# Designing a minibinder against a DUF7352 domain-containing protein from Paenibacillus

Target, DUF7352 domain-containing protein: MPVIHKYVIQPSEQIQHLTVPTGSKIVSCGVQDGQMVMWVMKLEDTFHPDKTDYLRYMVVGTGWPIDGREYFPDFRGTIQIDGYVWHVLEMQKYEWVREDI
Starting binder, a 92-residue minibinder: SYKMTKLDKKMKAMVDRVKKMSNEEHKAYIESLLDNPKVLEQLLQEQDEFLEKNKGILNSNASESHKERYVFVEQLAGLLKRKKRKREEKAQ

Modelled complex:
């Protein structure tokens, strides 16, 4: 049964990593209690409960450079807080180790 | 990198080799390790040492290729541990 969890986020020029169940994704972002947050839908696959992954994301200001090797990040939203504008991007996942061959 | 230790070089070589394997080669590689417990335990120990040494790398200034290697080693070690556990359970 999937669940949605909240995570406090901060701007960074670097890709940030969150340990999540496989298939989890960012579904929303915004401001709560004066903090930037993102909401992550976490899949709890009863067939593969042990499988985890890294959700790779960025929280960047308008005009900040993004590494050109990061093709096609998924835009998840824009947050305006305290006169600043931040964009939340979900980056491509790392290549998986083959498990069931 | 000039800063790569012997362990770092060994893990890089292992990752590069495993990534190049065909599906048949990959399956055979995993089975050969499971059939050779001393070799498997040495590899797991080296992987655990590498992971502990590089703990925190994902939140560091390291290159994405170094971070990806770390994640690959982490995933492969997890796979080997799960398959080792399952084989031991069946042997009882």
């Amino acid at each position: 049964m999937p669940v949605i969890h909240k995570y406090v986020i901060q701007p960074s020029e670097q890709i940030q990593h969150l340990t999540v169940p496989t298939g989890s994704k960012i579904v929303s972002c915004g401001v709560q209690d004066g903090q930037m947050v993102m909401w992550v839908m976490k899949l709890e696959d009863t067939f593969h409960p042990d499988k985890t992954d890294y959700l790779r994301y960025m929280v960047v200001g308008t005009g900040w450079p993004i590494d050109g090797r990061e093709y096609f990040p998924d835009f998840r939203g824009t947050i305006q807080i305290d006169g600043y504008v931040w964009h939340v991007l979900e980056m491509q996942k790392y290549e998986w180790v083959r498990e069931d061959i | 990198s000039y800063k790569m230790t012997k362990l770092d070089k060994k893990m890089k070589a292992m990752v590069d080799r495993v990534k190049k394997m065909s599906n048949e080669e990959h399956k055979a590689y995993i089975e050969s390790l499971l059939d050779n417990p001393k070799v498997l335990e040495q590899l797991l120990q080296e992987q655990d040492e590498f992971l502990e040494k590089n703990k925190g790398i994902l939140n560091s200034n390291a290159s994405e290729s170094h971070k990806e290697r770390y994640v690959f080693v982490e995933q492969l070690a997890g796979l080997l541990k799960r398959k080792k556990r399952k084989r031991e359970e069946k042997a009882q």

Every effect reported here comes from how a structure prediction model judged the interface; structures and outcomes alike were computed, not measured.

Round 1. With V18R on the binder, predicted affinity increased relative to the baseline, here the starting design. Position 18 is in helix 1. Val18 had offered the target only a backbone hydrogen bond to Arg98, whereas Arg18 packed on the target's Trp96. The binder also shifted its pose: Phe72 came to pack on Trp96, while Met21 and Asn23 lost their hydrogen bonds to Arg98. A plausible reason is that a long side chain reaches the broad face of a tryptophan where valine cannot. V18R joined the baseline.

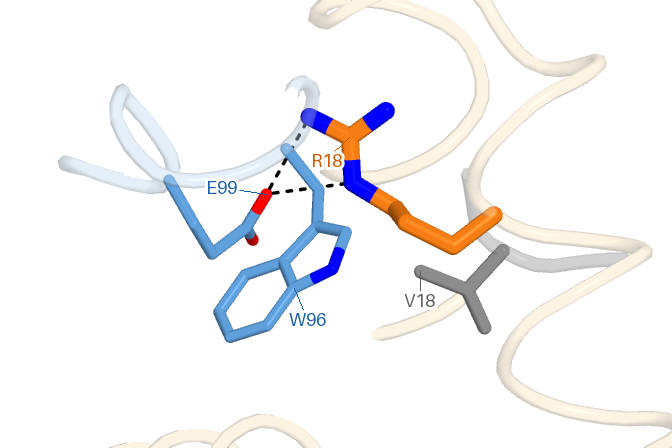
Close-up of V18R with the old binder laid onto the new pose, showing the old side chain in gray, the new one in orange and target residues Trp96 and Glu99 in blue. These views use one predicted model apiece and draw its polar contacts as dashes; the description keeps to bonds found in a majority of the models.

Round 2. The next binder carried H26Y + Q75D + L79V, and it was predicted to outperform the baseline by a wide margin. Residue 26 is in helix 2; 75 and 79 are in helix 4. His26 had made no steady contact, but Tyr26 packed on the target's Ile101. Val79 also packed on Ile101, which Leu79 had hardly reached. Asp75 kept its packing on Trp96 but gave up a hydrogen bond to the target's Asp53. The added nonpolar contact with Ile101 probably helped, though the three substitutions were not separated. All three joined the baseline.

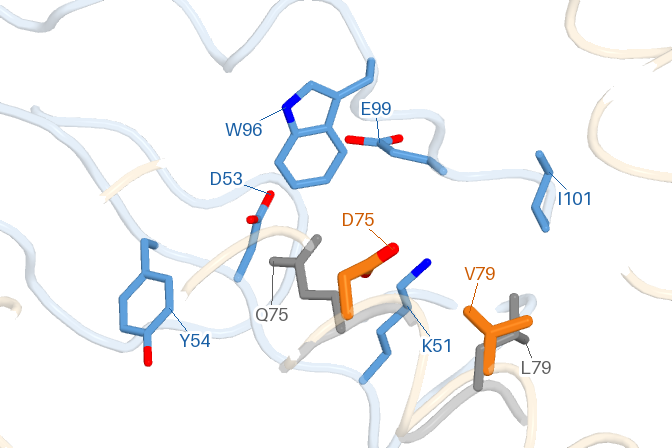
Close-up of Q75D and L79V, with target residues Lys51, Asp53, Tyr54, Trp96, Glu99 and Ile101.

Round 3. The F72Y + R82K variant was expected to bind far less tightly than the baseline. Both positions are in helix 4. Tyr72 still packed on the target's Trp96, as Phe72 had. Arg82 had packed on His48 and hydrogen-bonded to the backbone of Ile101; Lys82 held neither contact. The lysine kept the positive charge, so charge alone seems not to have been enough at 82, although the tyrosine may also have contributed. The baseline stayed as it was.

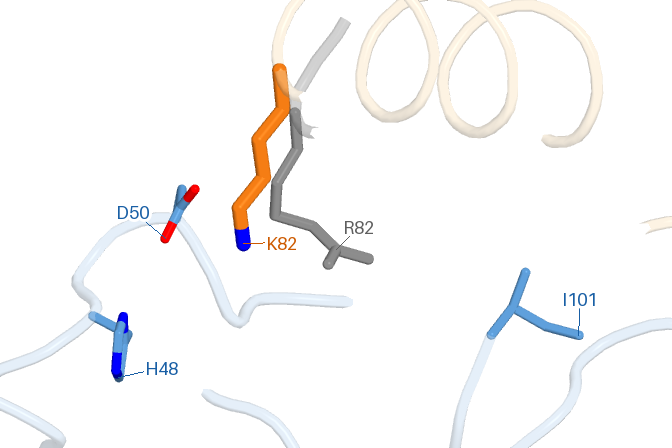
Close-up of R82K, with target residues His48, Asp50 and Ile101.

Round 4. Introduce N23L + Y26S + K27E, all in helix 2, and what you got was a steep predicted decline in binding. In the baseline, Asn23 hydrogen-bonded to and packed on the target's Arg98, Tyr26 packed on Ile101, and Lys27 formed a salt bridge with Asp100. The model could not place the variant reliably, so its new contacts are unknown. The substitutions would remove a polar group, an aromatic ring and a favorable charge, and any of these losses could have mattered. The baseline was unchanged.

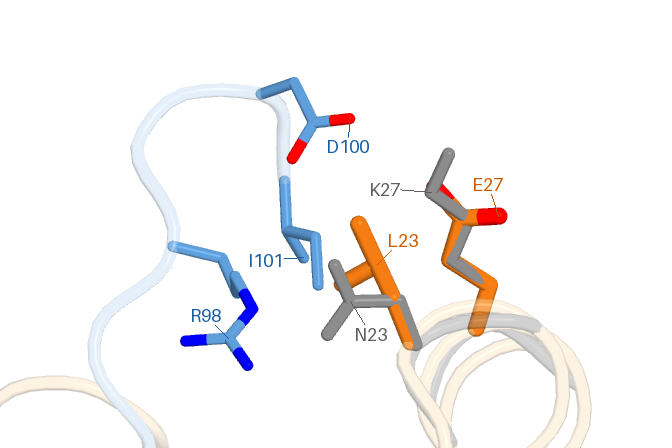
Close-up of N23L and K27E, the variant laid onto the earlier design's pose, with target residues Arg98, Asp100 and Ile101.

Round 5. With R18F + K19D on the binder, predicted affinity decreased sharply relative to the baseline. Both residues are in helix 1. Arg18 had packed on the target's Trp96 and hydrogen-bonded to its backbone, while Lys19 had packed on Glu95 and Trp96. No trustworthy position emerged for the replacements. Asp19 would bring a negative charge toward Glu95, a likely source of repulsion, but the pair does not show how much Phe18 contributed. Arg18 and Lys19 were kept.

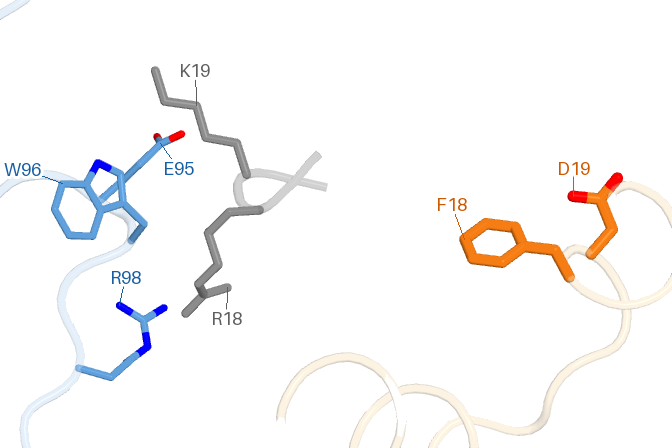
Close-up of R18F and K19D, the variant laid onto the earlier design's pose, with target residues Glu95, Trp96 and Arg98.

Round 6. The binder carrying N23D + Q47M was predicted to match the baseline, near enough. In helix 2, Asn23 had hydrogen-bonded to the target's Arg98 and packed on it; Asp23 kept the packing and formed a salt bridge instead. Position 47, in helix 3, had no steady target contact with either residue. The likely reading is that one polar partner for Arg98 replaced another at little net gain. Neither substitution was carried forward.

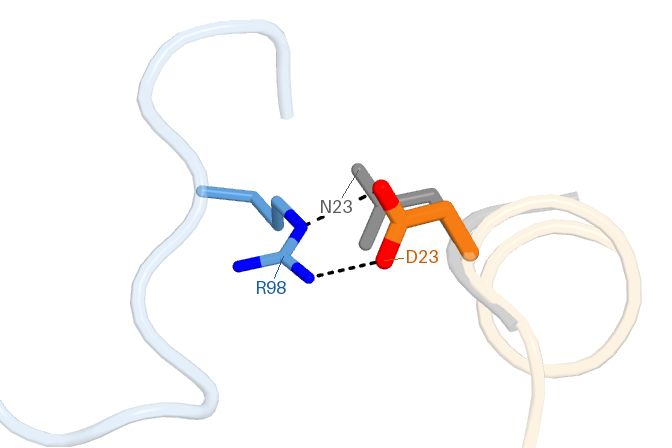
Close-up of N23D, with target residue Arg98.

Round 7. The R18I variant was expected to bind less tightly than the baseline. Arg18 had packed on the target's Trp96 and hydrogen-bonded to its backbone, despite sitting near the like charge of Arg98. Ile18 lost both Trp96 contacts and offered only a backbone hydrogen bond to Arg98. Tyr26 gained contact with Arg98, but Lys27 lost its salt bridge with Asp100 and Glu68 its hydrogen bond to Trp96. The shorter, nonpolar side chain probably could not replace arginine's reach. Arg18 stayed.

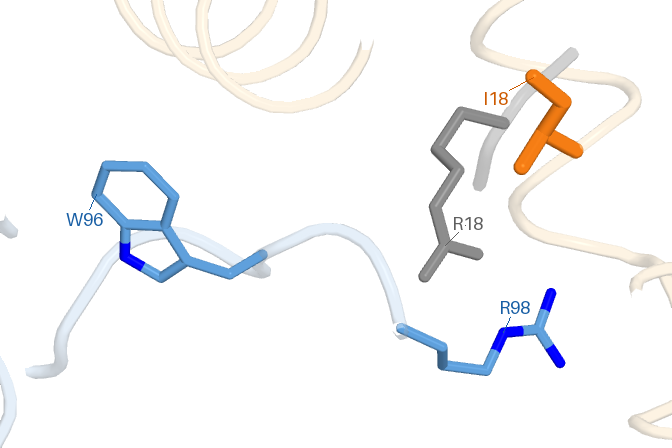
Close-up of R18I, with target residues Trp96 and Arg98.

Round 8. Introduce R18V and what you got was a large predicted drop in binding. This restored the starting residue, but in the improved baseline. As with isoleucine, contact with the target's Trp96 disappeared and a backbone hydrogen bond to Arg98 took its place. Met21 regained a similar bond, and Asp75 packed on Val97, yet Lys27 lost both its salt bridge with Asp100 and its packing on Ile101. Here too, the loss of a long polar side chain beside Trp96 is the simplest explanation. Arg18 stayed.

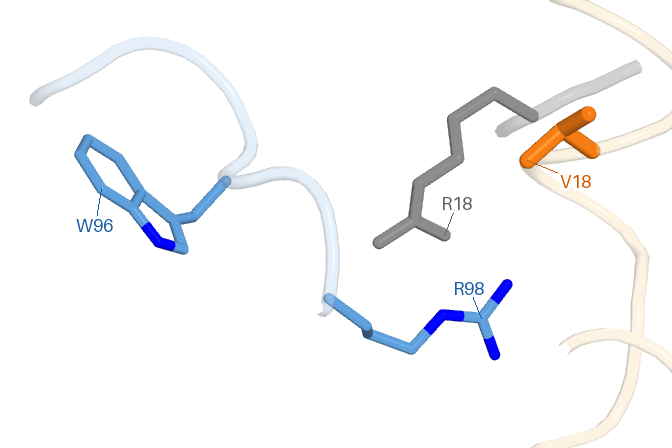
Close-up of R18V, with target residues Trp96 and Arg98.

Round 9. With E68Q + F72L on the binder, predicted affinity fell far below the baseline. Both positions are in helix 4 and face the target's Trp96: Glu68 packed on it and on Tyr94 and hydrogen-bonded to it, while Phe72 packed on it. The model was unsure where the new side chains would sit. Leucine gives up the aromatic ring that can stack against tryptophan, and glutamine gives up the charge, but which loss counted more cannot be told. The baseline stood.

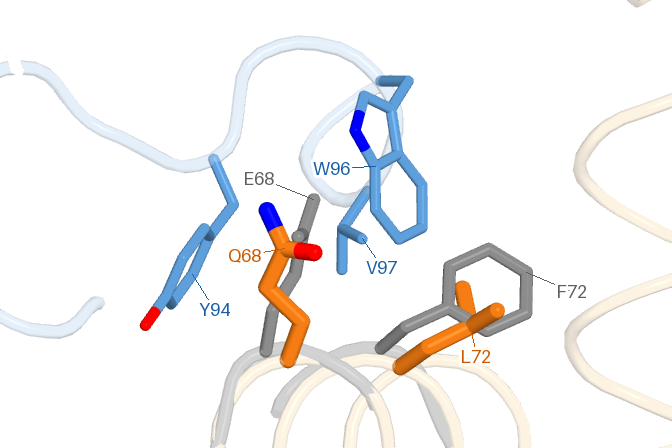
Close-up of E68Q and F72L, with target residues Tyr94, Trp96 and Val97.

Round 10. The binder carrying S60Y + N61H + E64Q was predicted to underperform the baseline badly. Ser60 and Asn61, in a loop, had only grazed the target's Gln14. Glu64, in helix 4, did much more: it formed a salt bridge with Arg56, hydrogen-bonded to Tyr94 and packed on Ile15. The variant's pose was too uncertain to read. Glutamine is nearly the same size as glutamate but uncharged, so losing the Arg56 salt bridge is a reasonable suspect, though the bulkier loop residues could share the blame. None was kept.

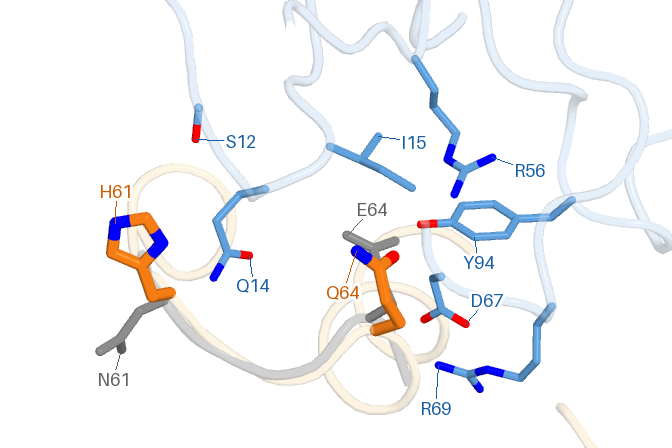
Close-up of E64Q and N61H, the variant laid onto the earlier design's pose, with target residues Ser12, Gln14, Ile15, Arg56, Asp67, Arg69 and Tyr94.

Round 11. The R18S + F72Y + R82M variant was expected to bind much less tightly than the baseline. Arg18 and Phe72 had both packed on the target's Trp96, and Arg82 had packed on His48 and hydrogen-bonded to the backbone of Ile101. The replacements could not be located with confidence. Serine is short and methionine cannot form arginine's hydrogen bonds, so lost reach and lost polarity are likely contributors, but the three effects remain entangled. The baseline did not change.

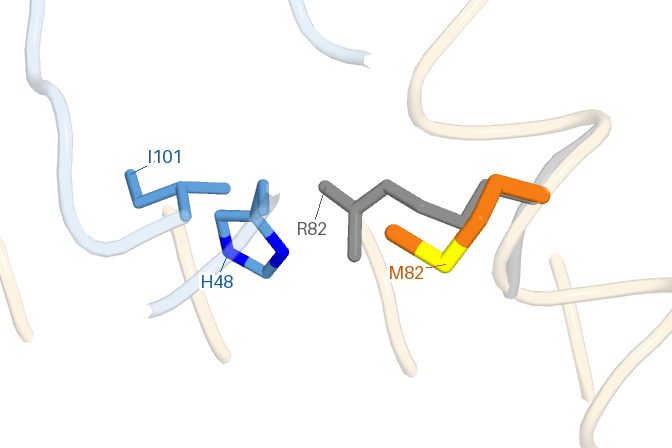
Close-up of R82M, the variant laid onto the earlier design's pose, with target residues His48 and Ile101.

Round 12. Introduce E68K and what you got was a severe predicted decline in binding. This substitution was made alone, so the effect belongs to position 68. Glu68 had packed on the target's Tyr94 and Trp96 and hydrogen-bonded to Trp96. Lysine reverses the charge, and the model gave it no dependable position. The likely cost was the loss of glutamate's polar contact with Trp96, even though a positive charge might have seemed welcome near the target's Glu95. Glu68 stayed.

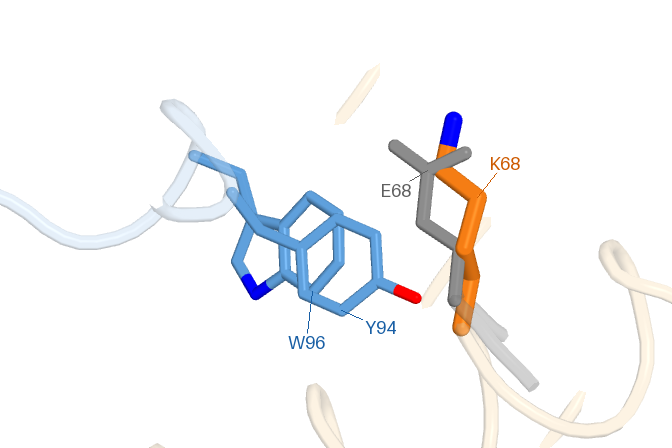
Close-up of E68K, with target residues Tyr94 and Trp96.

Round 13. With N23D + S32Y on the binder, predicted affinity increased relative to the baseline. Asp23 again exchanged the hydrogen bond to the target's Arg98 for a salt bridge while still packing on it. Position 32, also in helix 2, touched nothing steadily before or after. Elsewhere, Arg85 gained a salt bridge with Asp50 and Glu74 packed on Thr52, while Lys27 lost its salt bridge with Asp100. N23D had brought no gain beside Q47M, so Tyr32 may have helped, but its contacts do not show how. Both substitutions joined the baseline.

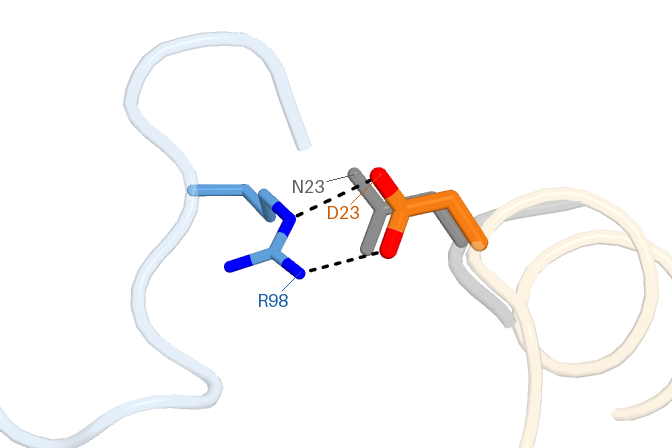
Close-up of N23D, with target residue Arg98.

Round 14. The binder carrying R18I + L58W + K67N was predicted to fall far short of the baseline. Arg18 had packed on the target's Trp96; Leu58, in a loop, on His17 and Tyr54; and Lys67, in helix 4, had made only marginal contacts. The variant's arrangement was not reliably predicted. Ile18 had already weakened predicted binding alone, and tryptophan may be too large for leucine's place at 58, but this round cannot divide the loss. The baseline was retained.

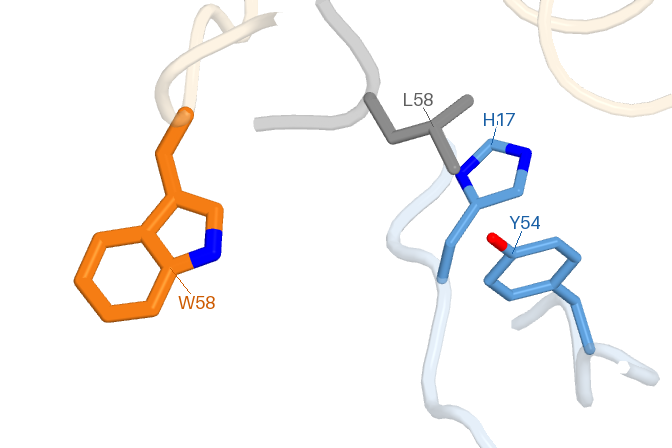
Close-up of L58W, the variant laid onto the earlier design's pose, with target residues His17 and Tyr54.

Round 15. The V71L variant was expected to bind far less tightly than the baseline. In helix 4, Val71 had packed on the target's Tyr54, Tyr94 and Trp96. Leu71 kept all three contacts and added His17, and Lys27 regained its salt bridge with Asp100. The one recorded loss was Glu74's packing on Tyr54. These contacts do not explain so large a drop; the extra bulk may have disturbed a close fit, but that is only a guess. Val71 stayed.

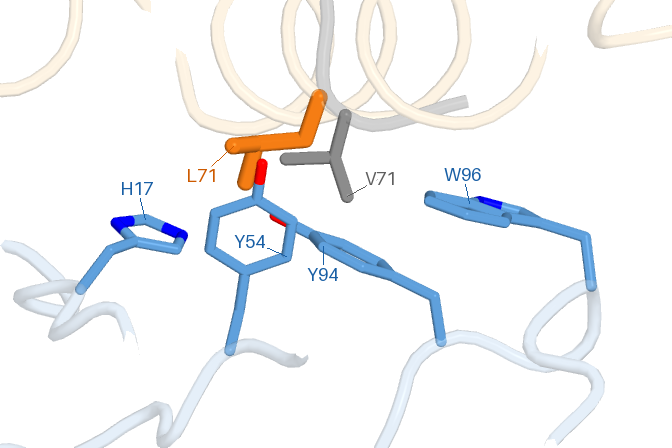
Close-up of V71L, with target residues His17, Tyr54, Tyr94 and Trp96.

Round 16. Introduce R18V + D23N + V79L and what you got was a large predicted loss of binding. These substitutions restored three starting residues in the newer baseline. Val18 lost its packing on the target's Trp96, Asn23 had a hydrogen bond to Arg98 in place of a salt bridge, and Leu79 packed on Val97 and Glu99 instead of Ile101. Glu68 also lost its contacts with Trp96. The shorter side chain at 18 is a likely contributor, since R18V had done poorly alone; the other shares are unknown. None was kept.

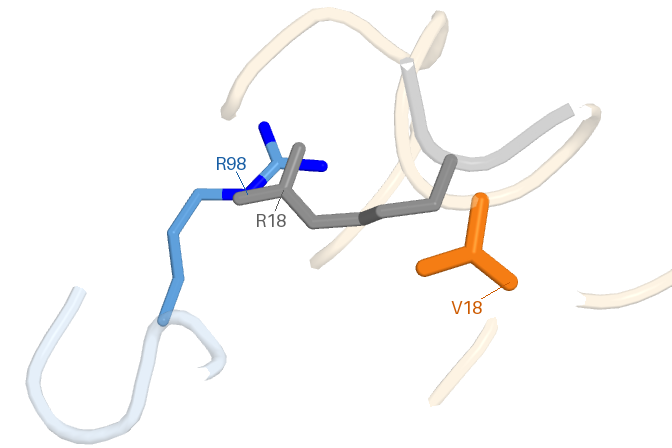
Close-up of R18V, the old binder laid onto the new pose, with target residue Arg98.

Round 17. With E64M + F72I + R85K on the binder, predicted affinity dropped far below the baseline. All three positions are in helix 4. Glu64 had bridged to the target's Arg56, Phe72 had packed on Trp96, and Arg85 had formed a salt bridge with Asp50. No clear picture of the replacements emerged. Methionine cannot pair with Arg56 and isoleucine has no aromatic ring, so both losses are plausible causes, while lysine at least keeps its charge. The baseline remained.

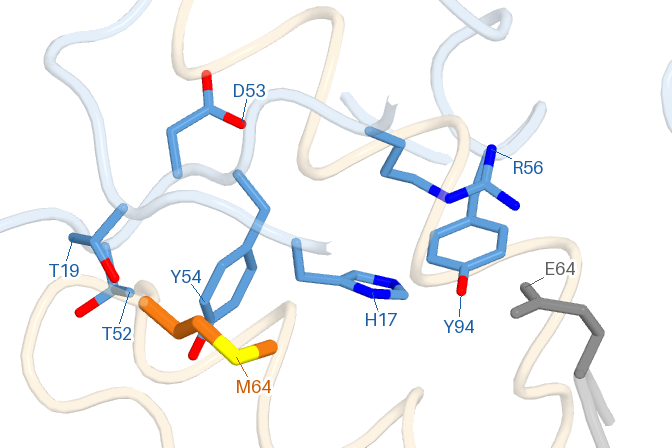
Close-up of E64M, the variant laid onto the earlier design's pose, with target residues His17, Thr19, Thr52, Asp53, Tyr54, Arg56 and Tyr94.

Round 18. The binder carrying E74H + V79Y + R82E, all in helix 4, was predicted to underperform the baseline by a wide margin. His74 kept a hydrogen bond to the target's Tyr54 but lost its packing there and on Thr52. Tyr79 lost Val79's contact with Ile101. Glu82 gave up Arg82's contacts with His48 and sat near the like charge of Asp50. Nearby salt bridges from Asp75 to Lys51 and from Arg85 to Asp50 also vanished. Repulsion at Asp50 probably contributed, though not provably alone. The baseline held.

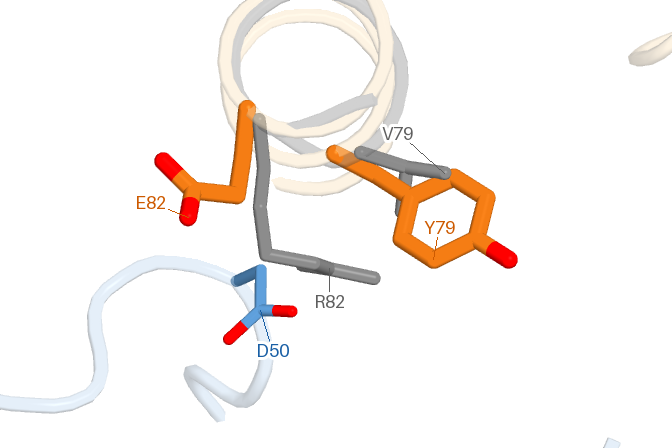
Close-up of R82E and V79Y, the old binder laid onto the new pose, with target residue Asp50.

Round 19. The E64D variant was expected to bind about as well as the baseline. Asp64 preserved the salt bridge with the target's Arg56, the hydrogen bond to Tyr94 and the packing on Ile15. It also packed on Tyr94, and neighboring Lys67 gained a hydrogen bond to the backbone of Ile15. Aspartate is one carbon shorter but carries the same charge, which probably explains the even result. Glu64 was retained.

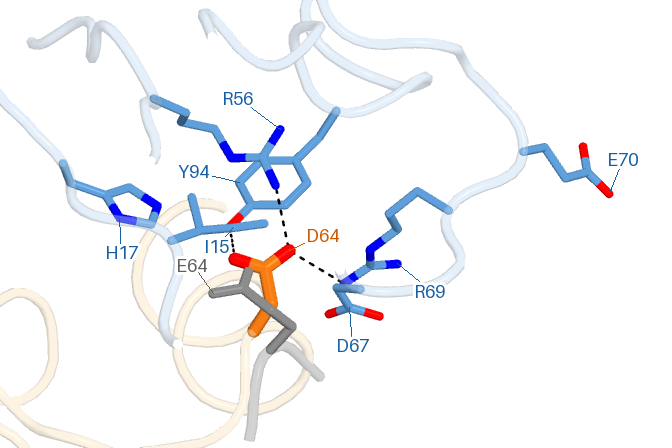
Close-up of E64D, with target residues Ile15, His17, Arg56, Asp67, Arg69, Glu70 and Tyr94.

The best design overall was therefore the round 13 binder, which carries V18R + N23D + H26Y + S32Y + Q75D + L79V and was predicted to bind far better than the start.

Final binder: SYKMTKLDKKMKAMVDRRKKMSDEEYKAYIEYLLDNPKVLEQLLQEQDEFLEKNKGILNSNASESHKERYVFVEDLAGVLKRKKRKREEKAQ

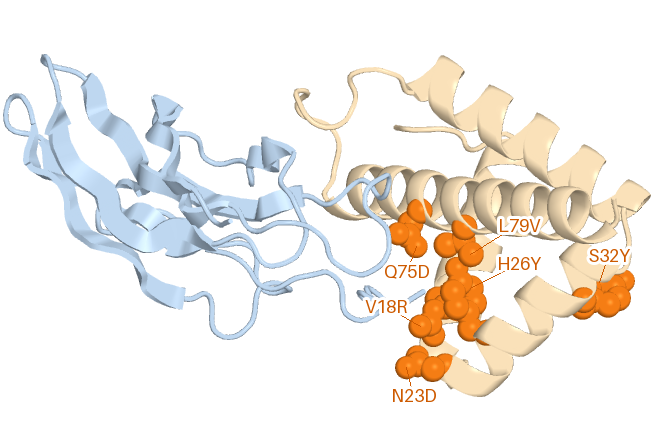
The whole final complex, with the target in pale blue, the binder in pale orange and the side chains that differ from the start as orange spheres.

What this target wants from a binder, as far as the predictions show, is a mostly helical surface that covers Trp96 and places charges carefully around it. They favor arginine at 18: isoleucine and valine each lost ground alone, and phenylalanine and serine did so in combinations. Glutamate at 68 is also favored, since lysine alone was costly. Phenylalanine at 72 is the safer choice beside Trp96, although its replacements were never tested alone.

Around that center, position 64 needs a negative charge for the target's Arg56, and aspartate served as well as glutamate; uncharged replacements appeared only in losing combinations. Position 23 suits a polar or acidic partner for Arg98. Tyrosine at 26 and valine at 79 supply nonpolar contact with Ile101, and leucine at 58 covers His17 and Tyr54, but support for these three comes only from grouped substitutions. Valine at 71 should stay, even though the contacts do not say why leucine failed.

Toward the end of helix 4, the predictions favor arginine at 82, near His48 and Asp50, and at 85, paired with Asp50, again with the doubt that grouped changes leave. What to avoid is short or purely nonpolar side chains at 18, a positive charge at 68, and, more tentatively, negative charges facing Glu95 or Asp50. Added contacts are no guarantee either: Leu71 made more of them and was still predicted to bind far less well.